# Substitutions in a minibinder against a putative NADH-flavin reductase

The target is a putative NADH-flavin reductase from Marinococcus.

Target sequence: MKIALFGGTGRTGSQFASMADAAGHELKMLVRSPEKADSLPASAEKIHGDALDQAKMRKTLQGADAVVSALGTDKQNVLSSFTPLLLKEMNDLSITRLITVGTAGILQSRTEPHLYRFESSESKRRSTTAAEDHKAAYEYIKETSYCWTVVCPTFLPDGENTASWRYETDYLPENGTRISTGNTADFLMHVLENHSQFCKKRIGVCE

Starting binder sequence: QALVSPEEDAALIAKFMERFGMTKEEADDFIDFLLEGPGYGNFEIPTAEEFAQHEGDTKSEVERWRAANQ

Computed backbone of the complex, before any changes:
Amino acid sequence: MKIALFGGTGRTGSQFASMADAAGHELKMLVRSPEKADSLPASAEKIHGDALDQAKMRKTLQGADAVVSALGTDKQNVLSSFTPLLLKEMNDLSITRLITVGTAGILQSRTEPHLYRFESSESKRRSTTAAEDHKAAYEYIKETSYCWTVVCPTFLPDGENTASWRYETDYLPENGTRISTGNTADFLMHVLENHSQFCKKRIGVCE
Amino acid sequence: QALVSPEEDAALIAKFMERFGMTKEEADDFIDFLLEGPGYGNFEIPTAEEFAQHEGDTKSEVERWRAANQ
Repeated sequence: MKIALFGGTGRTGSQFASMADAAGHELKMLVRSPEKADSLPASAEKIHGDALDQAKMRKTLQGADAVVSALGTDKQNVLSSFTPLLLKEMNDLSITRLITVGTAGILQSRTEPHLYRFESSESKRRSTTAAEDHKAAYEYIKETSYCWTVVCPTFLPDGENTASWRYETDYLPENGTRISTGNTADFLMHVLENHSQFCKKRIGVCE
Repeated sequence: QALVSPEEDAALIAKFMERFGMTKEEADDFIDFLLEGPGYGNFEIPTAEEFAQHEGDTKSEVERWRAANQ
């Protein structure tokens, strides 16, 4: 299928890009830093621009069957700015399949079910800025009628794909403490290839 | 509610200094980067058990961070 990929130069996104290309999917990628594109599949179409550049975003989206975003947050509220623009452009182009990478912090708390995990005693942080950016993005996405999936890893060390993951809807699976970037990318591929099973789901993933 | 106390934060910094041979400034900066930095933000403050279980992964992330900041 034709995939519009955002965050494809990141630790998780680059492994997903490699896997999707190897599986025979067509990639169109929005890339900010041309020098980082050298590690990406040669067959992937690269569009150079900032993630908040709406014209470049639209160019990336045109003709896509599905959207995958592995954009990470930073303290600049990138996800809360990017997501409403993305959803608008997807609507304008009649694209309804969306897979994003969130964080375990925006899963439902098991002990305080009315709270996000990052708001509860279940999770400890020095700052909530990253989790709040992910929350804002998720809150935009969940209000759509799209086949959307928000994949929420926990501690995400760099590592290879060993096809070793487990998942749960709305919750971090019991005793989940880590997942490698490679295993997260493998799960993103699994969601992409089975997306009807994951429509309108926030998914906790771990090893 | 989800924030560490000043005492918990000091203990976390001291643990990173001891376990990974970091200065106080390095440990403080790395913990912020790991928790809130670009391309990261999925790391939560671990329990003592979680820290011990994943110390090798954390050490690898420290080494990558140091290489990128040279």

All structures and binding effects described here are computed predictions, and none is an experimental finding.

## Design 1: E44D+I45Y

E44D+I45Y leaves predicted binding about level with the starting binder, which remains the reference for comparison. In the binder's loop, the shorter Asp44 keeps the salt bridges to target Arg117 and Arg125 and the hydrogen bond to Ser123. Binder Tyr45 retains the backbone hydrogen bond with target Lys124 and also reaches Arg126, while binder Asn42 loses its hydrogen bond to target Thr103.

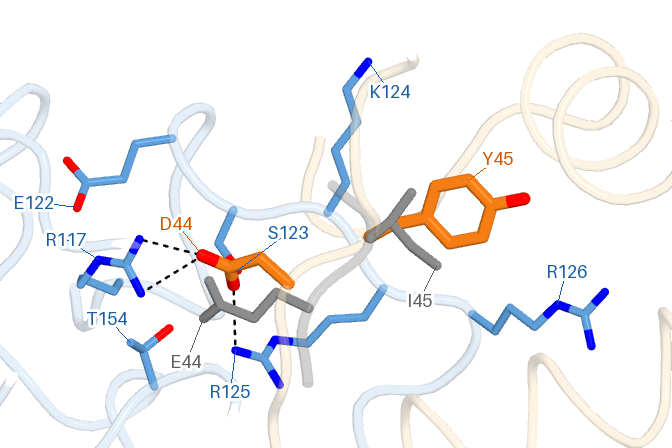
E44D+I45Y, with old side chains in gray, new ones in orange, and target residues including Arg117, Lys124 and Arg125 in blue. Each close-up shows one of several predicted models, with close polar atoms joined by dashes; only those that persist from model to model count as bonds in the text.

## Design 2: E44Q

E44Q comes out far behind in the prediction. Glutamine is about the size of glutamate but neutral, so it cannot form salt bridges with target Arg117 and Arg125. No reliable bound structure emerges, but the chemistry suggests that the charge matters.

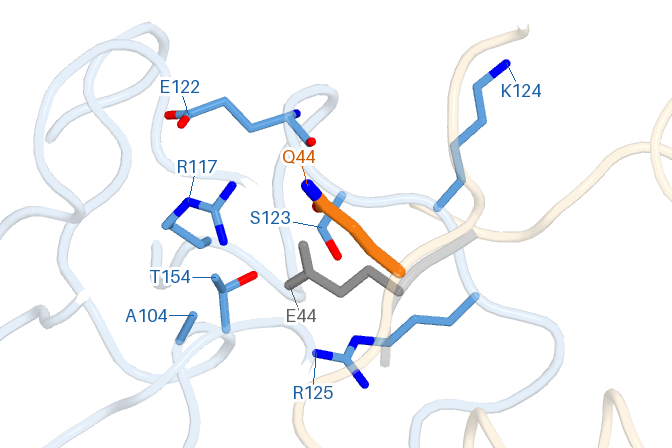
E44Q beside target Arg117, Ser123 and Arg125.

## Design 3: D9I+I31M

Predicted binding is sharply reduced by D9I+I31M. In the reference, binder Asp9 in helix 1 forms a salt bridge with target Arg126, and binder Ile31 in helix 2 lies against the same arginine. Losing the acid is a plausible cause, but the new complex is uncertain and neither substitution is tested alone.

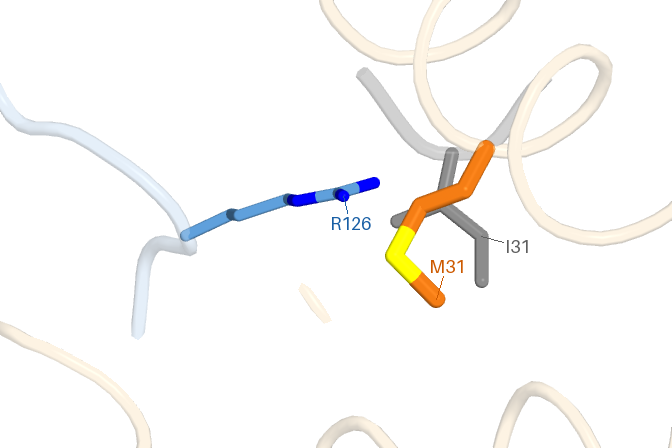
I31M next to target Arg126.

## Design 4: H54Y

H54Y underperforms in silico. Binder His54, in helix 3, hydrogen-bonds to target Thr177 and rests against Arg178. The larger tyrosine may fit poorly there, although the binder is not placed reliably enough to show this.

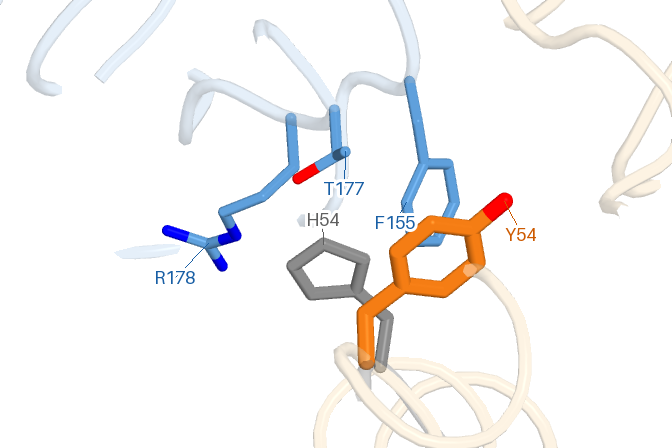
H54Y with target Phe155, Thr177 and Arg178.

## Design 5: Q53D

Q53D is expected to hurt binding. Binder Gln53, in helix 3, only grazes target Thr177, and the variant has no dependable bound structure, so contacts do not explain the result. Aspartate's poor tendency to form helices may contribute.

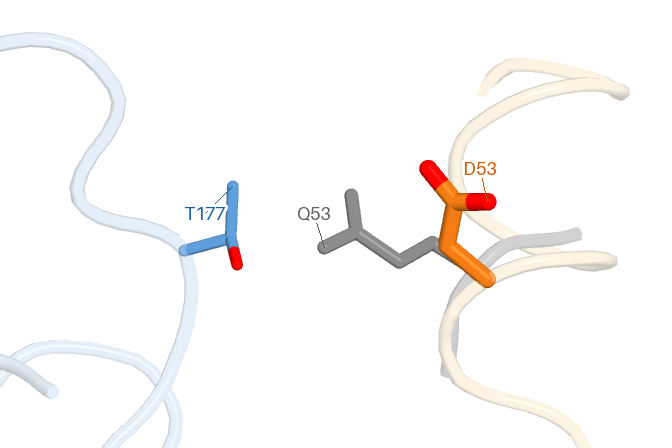
Q53D near target Thr177.

## Design 6: Q1V+L3M

With Q1V+L3M, predicted binding is essentially unchanged, and the pair is not kept. Both original residues, at the binder's N-terminus, make only glancing contact. Val1 now forms a backbone hydrogen bond with target Glu119, and Met3 leans on target Arg126. Extra contacts evidently need not produce a better design.

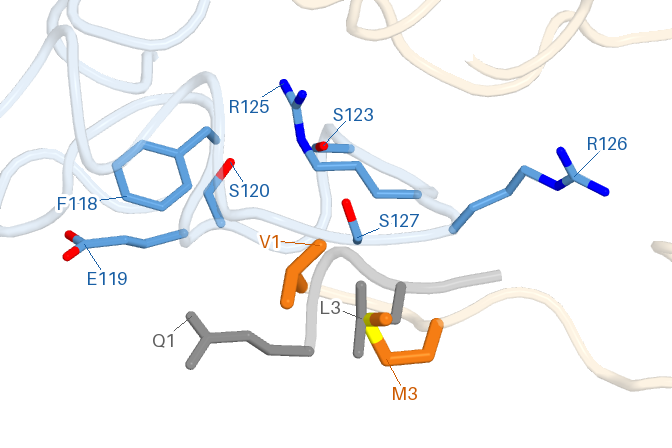
Q1V+L3M alongside target Glu119, Arg125 and Arg126.

## Design 7: A2T+F43E

The predicted effect of A2T+F43E is negative. In the reference, binder Ala2 sits against target Glu119 and pairs with the backbone of Arg125, while binder Phe43 meets target Phe155. A charged glutamate probably suits that aromatic surface poorly, but the complex is uncertain and either substitution could be responsible.

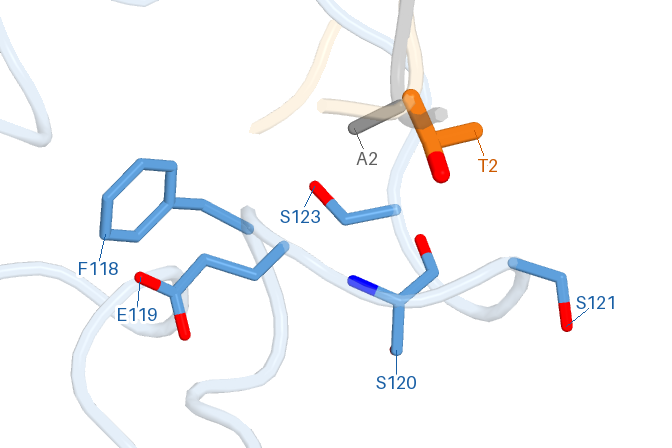
A2T near target Phe118, Glu119 and Ser120.

## Design 8: E44Y

E44Y falls behind the reference in the prediction. The binder's placement is again uncertain, but tyrosine, like glutamine, lacks the charge to pair with target Arg117 and Arg125. Only the design with aspartate held level, which suggests that this position needs an acid.

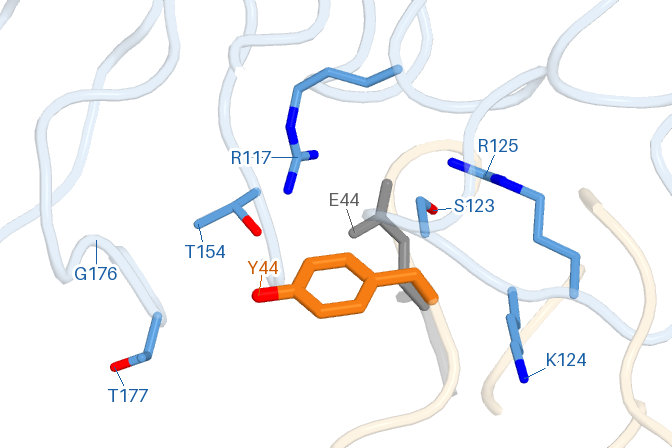
E44Y with target Arg117, Ser123 and Arg125.

## Design 9: L35Q

L35Q improves predicted binding and becomes the reference. Binder Leu35, in helix 2, simply rested against target Arg126. Glutamine keeps that contact, reaches target Arg125 and hydrogen-bonds to the Arg126 backbone, while binder Glu36 gains a hydrogen bond to the backbone of target Thr129. An amide probably suits this loop because it can satisfy backbone polar groups, which leucine cannot.

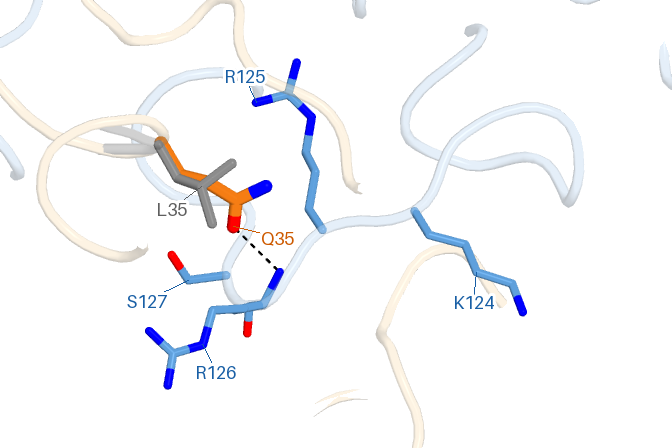
L35Q beside target Arg125, Arg126 and Ser127.

## Design 10: L3Y+I31W

L3Y+I31W underperforms by a wide margin in silico. Binder position 3 trades contact with target Ser127 for Arg126 and a hydrogen bond to Thr128, and binder Trp31 still meets Arg126. Nearby, binder Gln35 loses target Arg125, and binder Glu36 loses its hydrogen bond to Ser127. Two bulky rings may disturb the fit around this loop, though their effects cannot be separated.

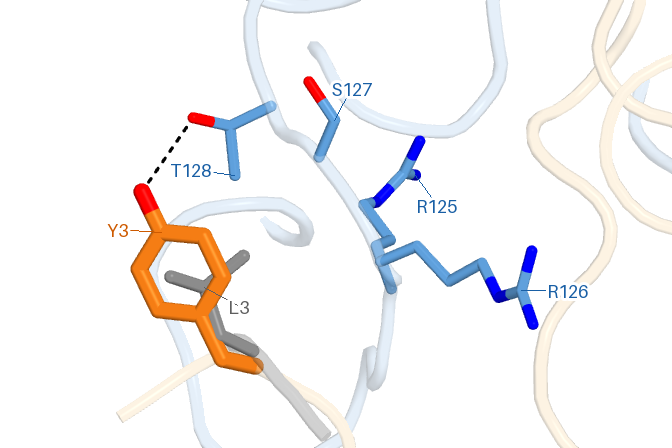
L3Y with target Arg126, Ser127 and Thr128.

## Design 11: E8L

E8L has a strongly negative predicted effect. Binder Glu8, in helix 1, both touches target Lys124 and forms a salt bridge with it, whereas leucine only touches it. The lysine pairs with binder Glu50 instead, which apparently does not make up for the loss.

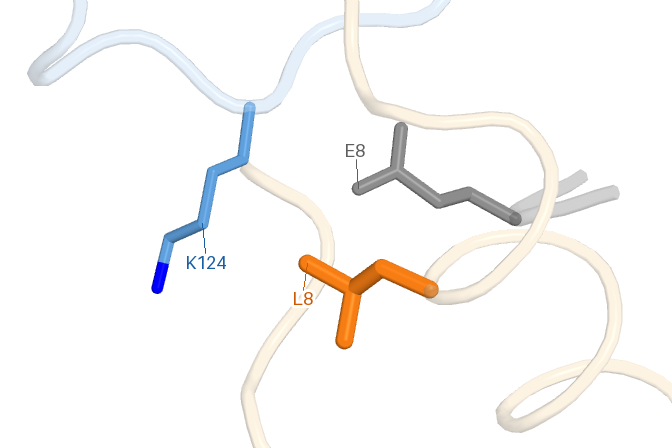
E8L next to target Lys124.

## Design 12: H54N

H54N comes out ahead in the prediction and joins L35Q in the reference. Like histidine, binder Asn54 hydrogen-bonds to target Thr177 and contacts Arg178. It adds a hydrogen bond to the Thr177 backbone and contact with target Phe155. Taken with H54Y, this suggests that a compact polar side chain fits better than a ring.

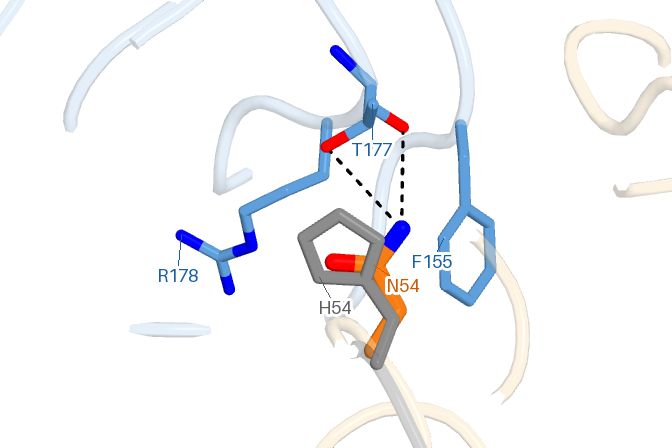
H54N among target Phe155, Thr177 and Arg178.

## Design 13: Y40Q+F43Y

Y40Q+F43Y is expected to help, and both substitutions enter the reference. In the binder's loop, Tyr40 lay against target Arg11 and made a backbone hydrogen bond to Thr73, while Gln40 only brushes them. Binder Tyr43 preserves the aromatic contact with target Phe155. These contacts do not explain the gain, and neither substitution can be credited alone.

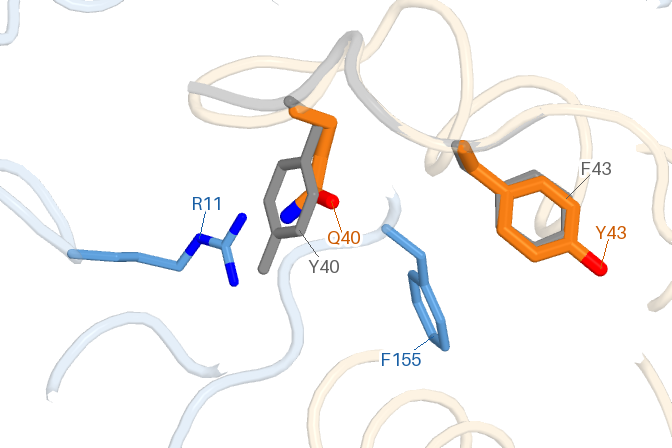
Y40Q+F43Y with target Arg11 and Phe155.

## Design 14: A2P+E8L

A2P+E8L reduces predicted binding. Proline, which has no backbone NH, loses the hydrogen bond that binder Ala2 made with the backbone of target Arg125. Binder Leu8 again gives up the salt bridge to target Lys124. Since E8L alone was unfavorable in an earlier reference, proline's share is unclear.

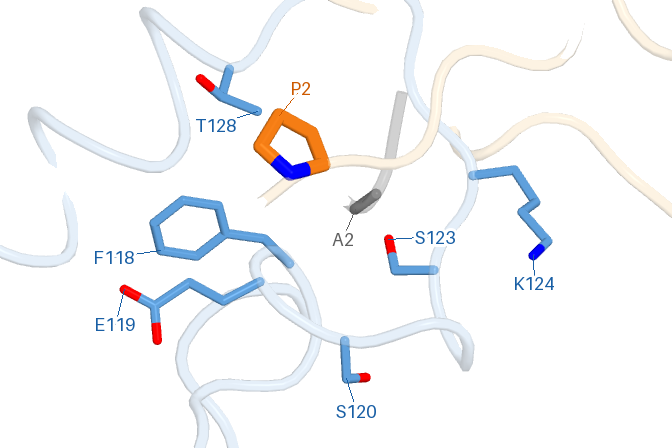
A2P near target Phe118 and Glu119.

## Design 15: A2H

A2H makes little difference in the prediction, so the reference stays. Binder His2 only skims the target loop, losing alanine's close contact with target Glu119 and its backbone hydrogen bond with Arg125. Those contacts therefore appear dispensable here.

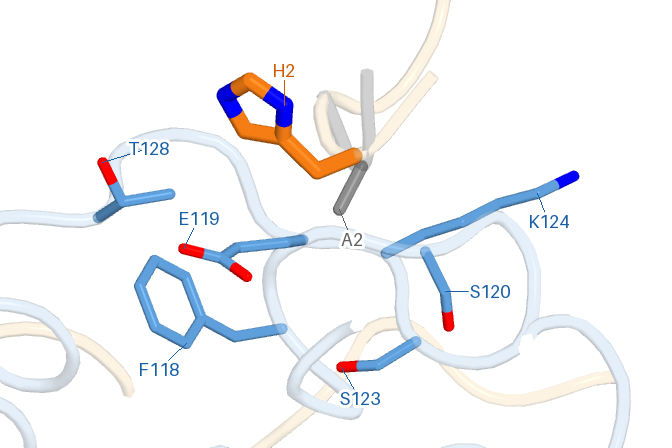
A2H beside target Phe118, Glu119 and Ser120.

## Design 16: N42D

N42D underperforms the reference in silico. Binder Asp42 keeps the hydrogen bond to target Thr103 and gains a salt bridge with Arg125. However, it loses asparagine's backbone pairing with target Phe155 and its contacts with Thr154 and Leu156, and binder Gly41 loses its backbone hydrogen bonds to the target. The new charge may pull the loop out of a better arrangement.

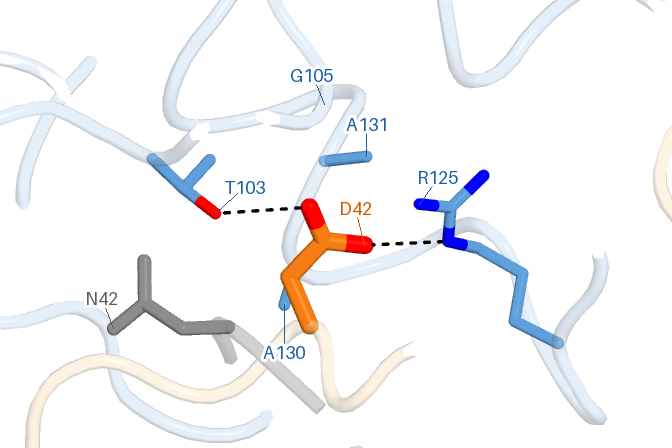
N42D near target Thr103 and Arg125, with the old binder superimposed on the new pose.

## Design 17: T58F

T58F is expected to hurt binding greatly. Binder Thr58, in helix 3, scarcely reaches target Phe155, whereas phenylalanine settles against it. Elsewhere, binder Glu36 loses hydrogen bonds to the backbone of target Thr129 and Ala130, and binder Arg64 approaches the like-charged target Arg11. The ring may gain its contact by displacing the rest of the binder.

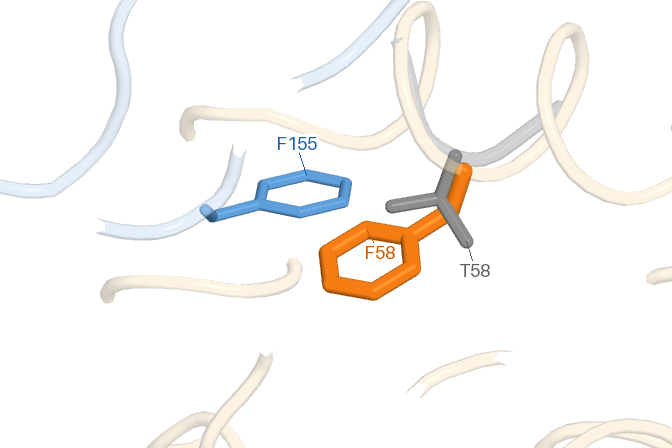
T58F next to target Phe155.

## The final design: L35Q+Y40Q+F43Y+H54N

The best binder is design 13, which carries L35Q+Y40Q+F43Y+H54N. It comes out far ahead of the start in the prediction, with a confidently modelled interface.

Final sequence: QALVSPEEDAALIAKFMERFGMTKEEADDFIDFLQEGPGQGNYEIPTAEEFAQNEGDTKSEVERWRAANQ

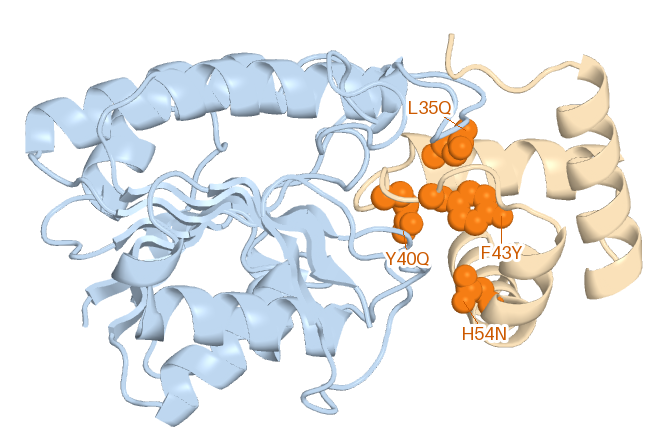
The final complex, with the target in pale blue, the binder in pale orange and the substituted side chains as orange spheres.

## What this target wants from a binder

The predictions favor acids facing the target's basic residues. Binder Glu8 pairs with target Lys124, binder Asp9 and Asp28 with Arg126, and binder Glu44 with Arg117 and Arg125. Single substitutions support this most directly at positions 8 and 44. In helix 3, binder Asp57, Glu61 and Arg64 form salt bridges with target Arg178, Arg11 and Asp158 respectively, though none was varied.

They also favor neutral amides along the target's loops. Binder Gln35 and Asn54 hydrogen-bond to the target backbone, and Asn42 preserves a backbone pairing that aspartate loses. An aromatic ring at binder position 43 appears to suit target Phe155, while position 40 can do without one, at least alongside Tyr43. The binder's first three positions tolerate some changes without predicted gain.

The predictions argue against removing the acids at binder positions 8 and 44, introducing aspartate at 42 or 53, and placing large rings at 54, at 58, or at 3 and 31 together. A new contact is best judged by what happens to the rest of the interface when it forms.